Client: What is the target, and where does the antibody sit?

Consultant: It is 3-dehydroquinate dehydratase, and the site consists of loops with neighbouring helices and strands. All structures and binding changes here are computed, and none has been confirmed by measurement.

Client: Here is the target sequence: MKILVLNGPNLGRLGTREPEIYGHTTHADLVALCEQTGKDLGVDVEVRQTNHEGEMIGWLHEAADDRIPVVLNAAAWTHYSVAVADACGMLTAPLVEVHISNVHKREDFRQHSYISAVASGVIVGLGVQGYPLAIRWLAER

The starting antibody Fv is: VH: QVQLQQSGAELVKPGASVKISCKASGYTFTYDEMNWVKQRPGKGLEWIGQIILYNGNTNYNGKFKGKATLTADKSSSTAYMQFSSLTSEDSAVYFCARADIDDGSALDYWGQGTTLTVSS VL: DIQMTQTTSSLSASLGDRVSISCRASQDIYGILNWYQQKPDGTVKLLIHYASHLVSGVPSRFSGSGFGTDYSLTITNLEQEDIATYFCQQRYGELFTFGAGTKLEIK

Structure prediction before any mutation:
């Protein structure tokens, strides 16, 4: 079983690791977390990130064609991209929408998601642990 | 209500160091990017860098690498920016401004600004 | 770096007027552009996000438009409280970059 984890704009910039801070979460650390979760569950997890809407749409088309379940953090596109949402609607396996922050405790414009209407489930506000939780749900359903 | 309260104005000599604080209240501090912005009088805005409060990681504008140091204390919901080796070119108003960790494209809320004057 | 250009540094208008403030990006930023208002006391707030989406609590006389490289902020029925400097900003690229600002004065 393969699971595709897709991260939208700016998520590749979770910063640089500082020598004295335990439990850093760079994007590379997020990739490692997702990959390790896959190993623990016996599933193949691949993580991708892009700032380009067309590339994200292409990846969603790939997942639709190959019946791959998706974990998606669409970042800013969550609130504004009908095009990404339409591509999500083409998926032939489940989609879990993930946000590190609780978008419902943020500004009003962040509380609307085009992705939620086509997602199987939504995880918000649990930090990066939302990703292992989504992967587990997809692997164990 | 979201509030970002910055420390007061600073008047310092060239070569000194200064540390400006930004205290957050009215929301969950952990899932923010805290950004710092420079404004010289009558000039535009220049991004200095950010600290990602969840993990303490930083990103800097290359112009400010080695000049500014960003830190945060989660227990007090306070972000800090420290400058060293100040010159008259550093005289400006400095803002903290937050962005969401998932969508960092906009600076949702701004502190009131801290005026720094470097004068011999 | 993506450069943001506001060619008009200051603008004078009368109460009740309609004004537009232009902002140009050095490359396509795909609508990832924000507008900020800085009042004379120095306070800054977000007005418009993602080119055209009005932030809650901002008067409906403010609007934003544009895509690609060319963006504008429009203010109708100008009021005294609209005296401010207006900045555009992008973060499609690696850095936050801002326009130089357009100062609005009421004559």
């Amino acid at each position: 079983m393969k699971i595709l984890v897709l991260n939208g704009p700016n998520l590749g910039r979770l910063g640089t690791r500082e020598p004295e801070i335990y439990g850093h979460t760079t994007h590379a650390d997020l990739v490692a977390l997702c990959e390790q979760t896959g190993k623990d569950l016996g599933v193949d997890v691949e993580v991708r990130q892009t700032n380009h809407e067309g590339e994200m749409i292409g990846w969603l088309h790939e997942a639709a064609d190959d019946r791959i379940p998706v974990v998606l953090n669409a970042a800013a596109w969550t609130h504004y991209s009908v095009a990404v949402a339409d591509a999500c609607g083409m998926l032939t396996a489940p989609l879990v929408e993930v946000h590190i922050s609780n978008v419902h405790k943020r500004e009003d414009f962040r509380q609307h998601s085009y992705i939620s209407a086509v997602a199987s489930g939504v995880i918000v506000g649990l930090g990066v642990q939302g990703y292992p939780l989504a992967i587990r749900w997809l692997a164990e359903r | 209500q979201v509030q970002l309260q910055q420390s007061g104005a600073e008047l310092v000599k060239p070569g000194a160091s200064v540390k400006i604080s930004c205290k957050a209240s009215g929301y969950t501090f952990t899932y923010d990017e805290m950004n710092w912005v420079k404004q010289r009088p009558g000039k535009g805005l220049e991004w200095i860098g950010q600290i990602i409060l969840y993990n303490g990681n930083t990103n800097y504008n290359g112009k400010f690498k080695g000049k500014a140091t960003l830190t945060a204390d989660k227990s007090s919901s306070t972000a800090y920016m420290q400058f060293s080796s100040l010159t008259s070119e550093d005289s400006a108003v400095y803002f903290c401004a937050r962005a969401d960790i998932d969508d960092g494209s906009a600076l949702d809320y701004w502190g009131q600004g801290t005026t720094l004057t470097v004068s011999s | 770096d993506i450069q943001m250009t506001q060619t008009t540094s200051s603008l004078s208008a009368s109460l009740g007027d309609r004004v537009s403030i232009s902002c140009r990006a050095s490359q396509d930023i795909y609508g990832i552009l924000n507008w900020y208002q800085q009042k004379p006391d120095g306070t800054v707030k977000l007005l418009i996000h993602y080119a055209s989406h009005l932030v809650s609590g901002v008067p409906s006389r403010f609007s934003g438009s544009g895509f690609g490289t060319d963006y504008s902020l429009t203010i109708t029925n100008l009021e005294q409280e609209d005296i401010a400097t207006y900045f555009c900003q992008q973060r499609y690229g690696e850095l936050f970059t801002f326009g130089a600002g357009t100062k609005l004065e009421i004559k």

Consultant: Numbering is sequential along each chain. I mark antibody residues heavy or light; unmarked residues belong to the target.

Client: What does light I32L in CDR-L1 do?

Consultant: It is predicted to weaken binding. The isoleucine has no steady contact, and leucine only grazes A76. Heavy Y31 trades packing on G127 for a backbone hydrogen bond to R106, which leaves the cause unclear. The start remains the baseline.

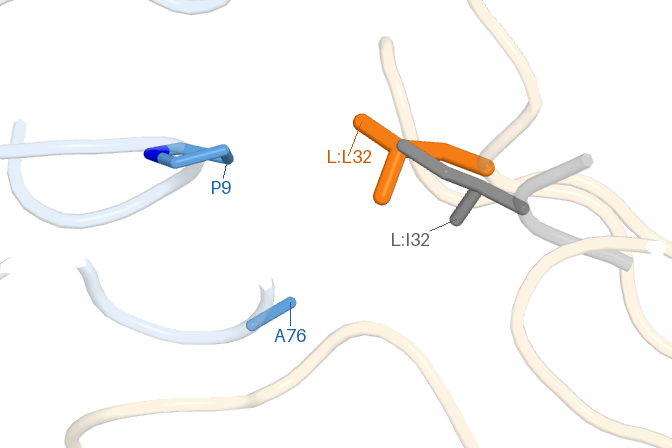
Light I32L near P9 and A76, with the old side chain gray, the new one orange and target residues blue. The close-ups each come from a single predicted structure, whose polar contacts are dashed; a bond that most other predictions lack is treated as absent in the text.

Client: What about heavy Y54F with light Y30D/Y92F?

Consultant: This design is predicted to bind more tightly and becomes the baseline. In CDR-L1, light D30 hydrogen-bonds to the E53 backbone, where tyrosine had no steady contact. In CDR-L3, light F92 gives up a hydrogen bond to H52 but packs on N51 and H52, while its backbone bonds to R13 and N51. Heavy F54, in CDR-H2, loses packing on G127 and V128. No single edit can take the credit.

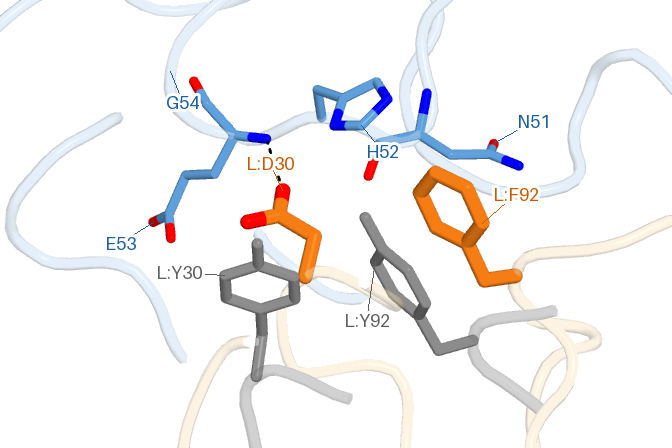
Light Y30D/Y92F with N51, H52, E53 and G54.

Client: And heavy T58L in CDR-H2?

Consultant: It is predicted to be tolerated, with no gain, so the baseline stays. Leucine adds packing on E18 and keeps the backbone pairing with T16, which needs no particular side chain.

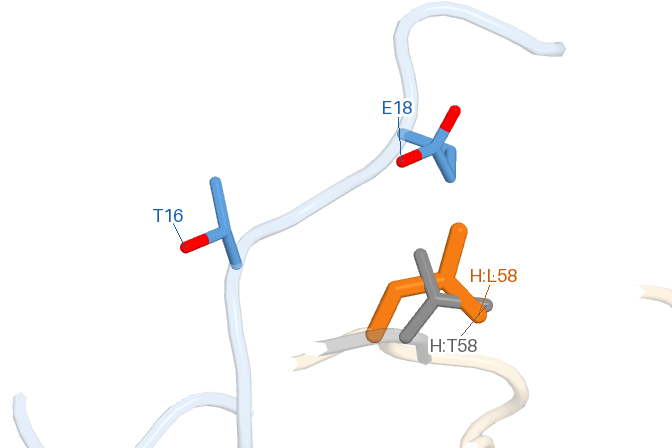
Heavy T58L beside T16 and E18.

Client: How does heavy D100L in CDR-H3 fare?

Consultant: It is expected to hurt and is dropped. Leucine still packs on R106 and R110 but cannot form the aspartate's salt bridges to them, suggesting that these arginines need an opposite charge.

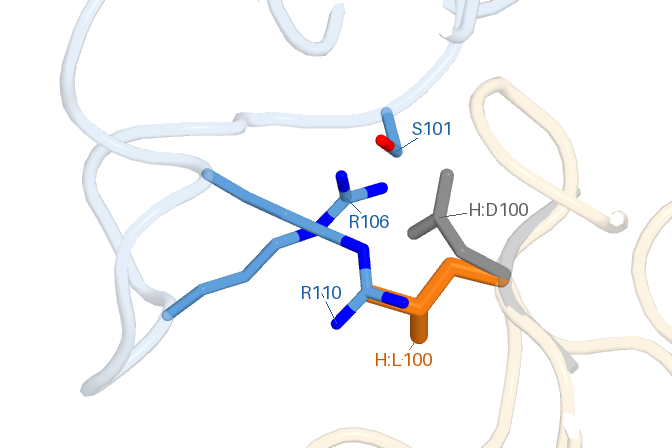
Heavy D100L with S101, R106 and R110.

Client: What happens with heavy Y27Q in CDR-H1?

Consultant: It is predicted to boost binding and joins the baseline. Tyrosine makes no steady contact, whereas glutamine hydrogen-bonds to R106. Its flexible amide plausibly suits that arginine, although heavy Y31 loses its own backbone bond there.

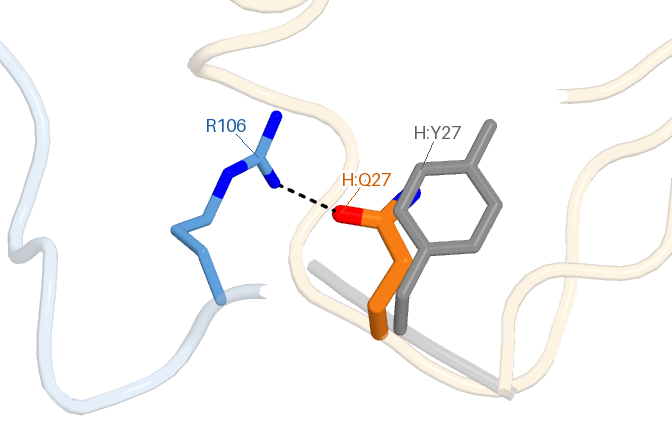
Heavy Y27Q beside R106.

Client: And heavy T58V?

Consultant: Predicted binding is about unchanged, so we keep threonine. In this baseline it only brushes G15 and T16, while valine pairs with T16 through the backbone and packs on E18. As with leucine, that packing seems to add little.

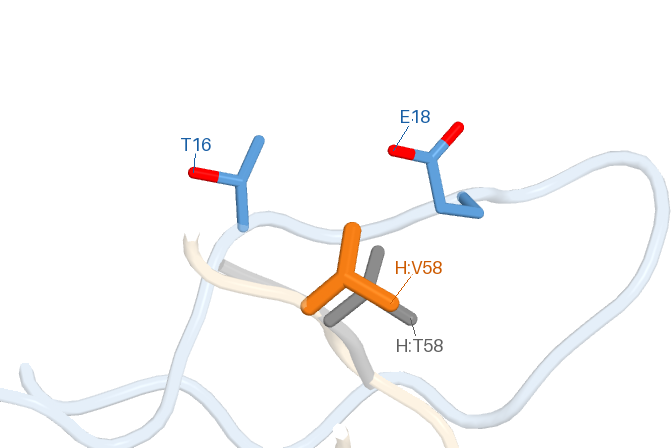
Heavy T58V beside T16 and E18.

Client: What about heavy Y31H with light Y50D?

Consultant: The pair is predicted to diminish binding and is set aside. In CDR-H1, histidine packs on S101 and G125 but loses the tyrosine's I100 packing and hydrogen bond to the G125 backbone. In CDR-L2, aspartate keeps contact with Y80 but loses A76. The light H49 hydrogen bond to Y80 and the heavy D100 salt bridge to R110 also disappear. Either edit could be responsible.

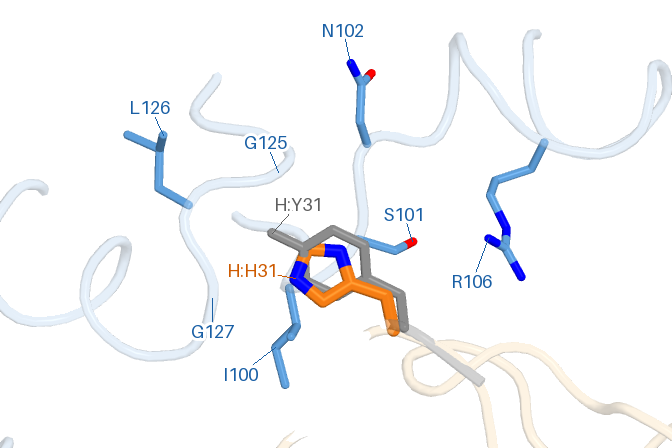
Heavy Y31H among I100, S101, R106 and G125.

Client: How about heavy L53I with light L33F?

Consultant: They are predicted to be advantageous together, and both enter the baseline. Neither position, in CDR-H2 and CDR-L1 respectively, steadily touches the target before or after. Elsewhere, heavy Q27 gains packing on R106 and a hydrogen bond to E107, and heavy Y31 regains its backbone bond to R106. The effect may be indirect, through loop shape.

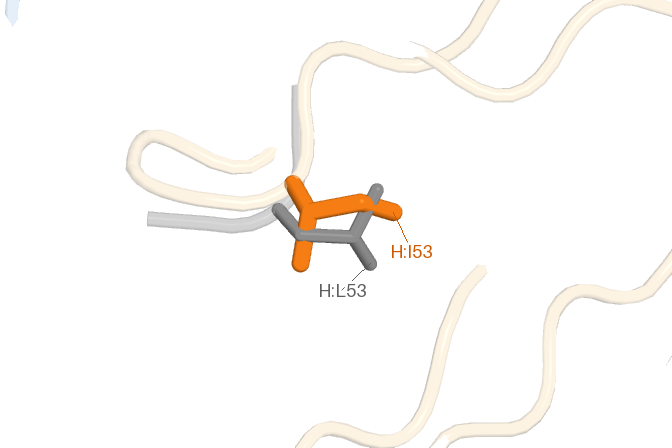
Heavy L53I, with no target residue close enough to draw.

Client: What does heavy Y31D do?

Consultant: It is predicted to strengthen binding, so we carry it forward. Aspartate gives up the tyrosine's contacts with I100 and G127 but keeps S101 packing and the backbone bond to R106, while heavy I101 gains packing on S101. A small acidic residue may suit the neighbourhood of R106, though no salt bridge appears.

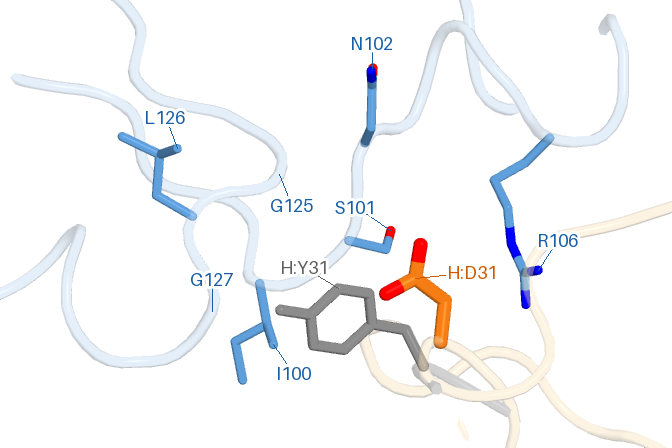
Heavy Y31D among I100, S101, R106 and G127.

Client: And heavy Y109Q in CDR-H3?

Consultant: It is predicted to be very damaging, and the baseline stands. Tyrosine packs on E107 and hydrogen-bonds to it, whereas glutamine scarcely reaches it. Heavy Q27 also loses its contacts with R106 and E107, so the rigid ring may help organize this whole patch.

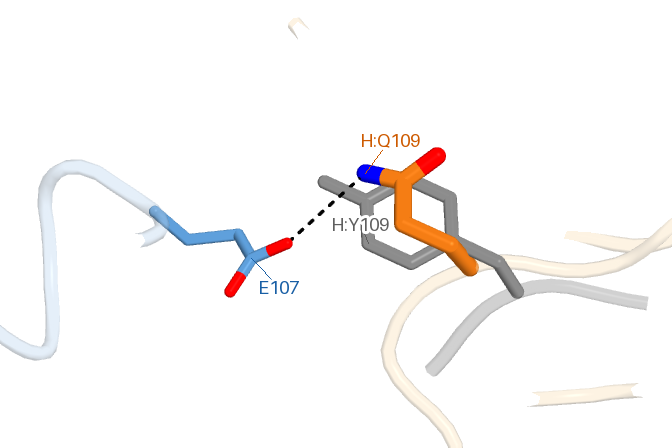
Heavy Y109Q beside E107.

Client: What about heavy D31Y with light D30Y/F92Y?

Consultant: Restoring these tyrosines is predicted to weaken binding sharply, so they are not kept. Heavy Y31 recovers I100 and G127. Light Y30 swaps the E53 backbone bond for H52 packing, and light Y92 hydrogen-bonds to H52 again, its backbone bonding to R13 instead of N51. Elsewhere, heavy D100 loses its R110 salt bridge and heavy Q27 its E107 bond. The earlier result at heavy 31 suggests that this reversal contributes, but the shares are unknown.

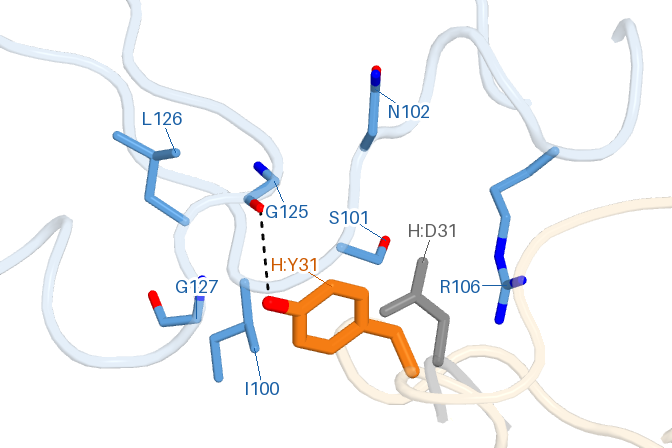
Heavy D31Y among I100, S101, R106 and G127.

Client: How does heavy D102N with light I32V fare?

Consultant: That design is predicted to bind far more weakly and is dropped. In CDR-H3, heavy D102 hydrogen-bonds to N73, S101 and the backbone of I100 and S101. Asparagine gains a bond to H99 but loses those to S101, along with I100 packing, perhaps because its amide replaces an accepting oxygen with a donor. Light I32 packs on P9 and N51 in this baseline, while valine only skims N10.

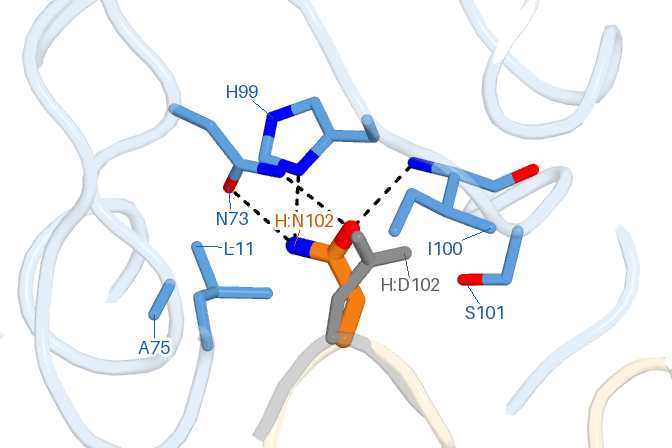
Heavy D102N among N73, H99, I100 and S101.

Client: And light I32V alone?

Consultant: It is expected to hurt, though less than the pair, and isoleucine stays. The shorter valine loses the packing on P9 and N51, only brushing N10 and N51. With leucine also unfavorable, both length and branching seem to matter. The milder loss implies that heavy D102N adds its own penalty.

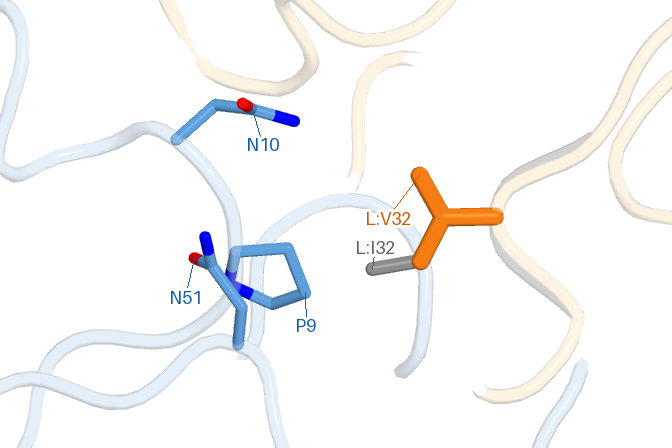
Light I32V near P9, N10 and N51.

Client: What about heavy D108N in CDR-H3?

Consultant: It is predicted to diminish binding, leaving the baseline unchanged. Asparagine removes a like-charge encounter with E107 and packs on it, but forfeits the R110 salt bridge. Heavy Q27 and heavy Y109 also lose their hydrogen bonds to E107. The charge apparently gives more than it costs.

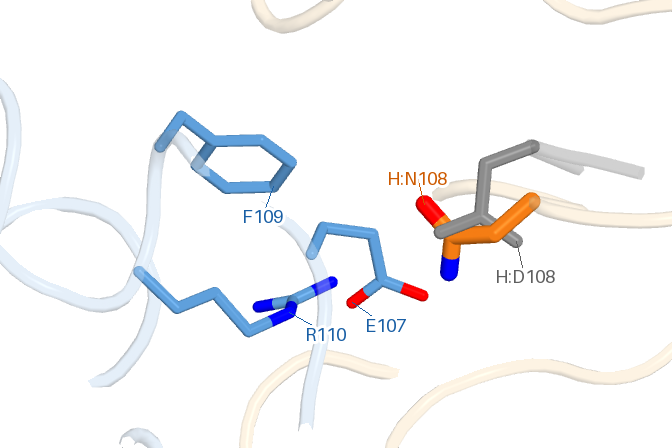
Heavy D108N with E107, F109 and R110.

Client: Which design is best overall?

Consultant: The one carrying heavy Y27Q/Y31D/L53I/Y54F and light Y30D/L33F/Y92F. It is predicted to bind far more tightly than the start, with a confidently modelled interface.

Its sequence is: VH: QVQLQQSGAELVKPGASVKISCKASGQTFTDDEMNWVKQRPGKGLEWIGQIIIFNGNTNYNGKFKGKATLTADKSSSTAYMQFSSLTSEDSAVYFCARADIDDGSALDYWGQGTTLTVSS VL: DIQMTQTTSSLSASLGDRVSISCRASQDIDGIFNWYQQKPDGTVKLLIHYASHLVSGVPSRFSGSGFGTDYSLTITNLEQEDIATYFCQQRFGELFTFGAGTKLEIK

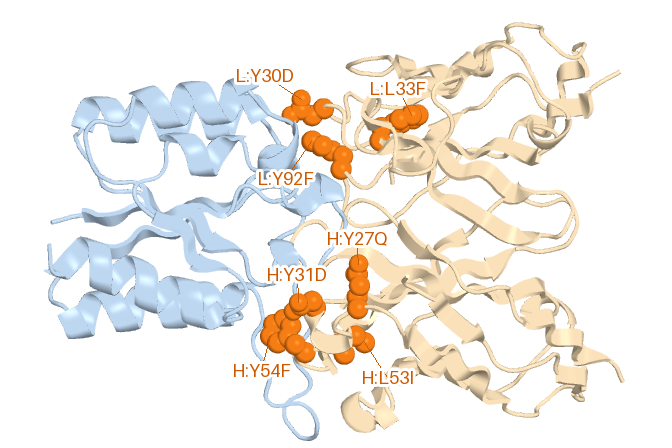
The final complex, with the target pale blue, the antibody pale orange and changed side chains as orange spheres.

Client: So what does this target want from a binder?

Consultant: The predictions favor acidic side chains facing R106 and R110, notably heavy D100 and heavy D108, and probably aspartate at heavy 102 for the hydrogen bonds around N73 and S101. They also favor glutamine at heavy 27, aspartate at heavy 31, tyrosine at heavy 109 against E107, and isoleucine at light 32 against P9 and N51. Light D30, light F92, heavy F54, heavy I53 and light F33 have support only in combinations, while heavy 58 accepts leucine or valine without benefit.

They argue against neutralizing the CDR-H3 aspartates, trading heavy Y109 for glutamine, reshaping light I32, or restoring the tyrosines at heavy 31, light 30 and light 92 together.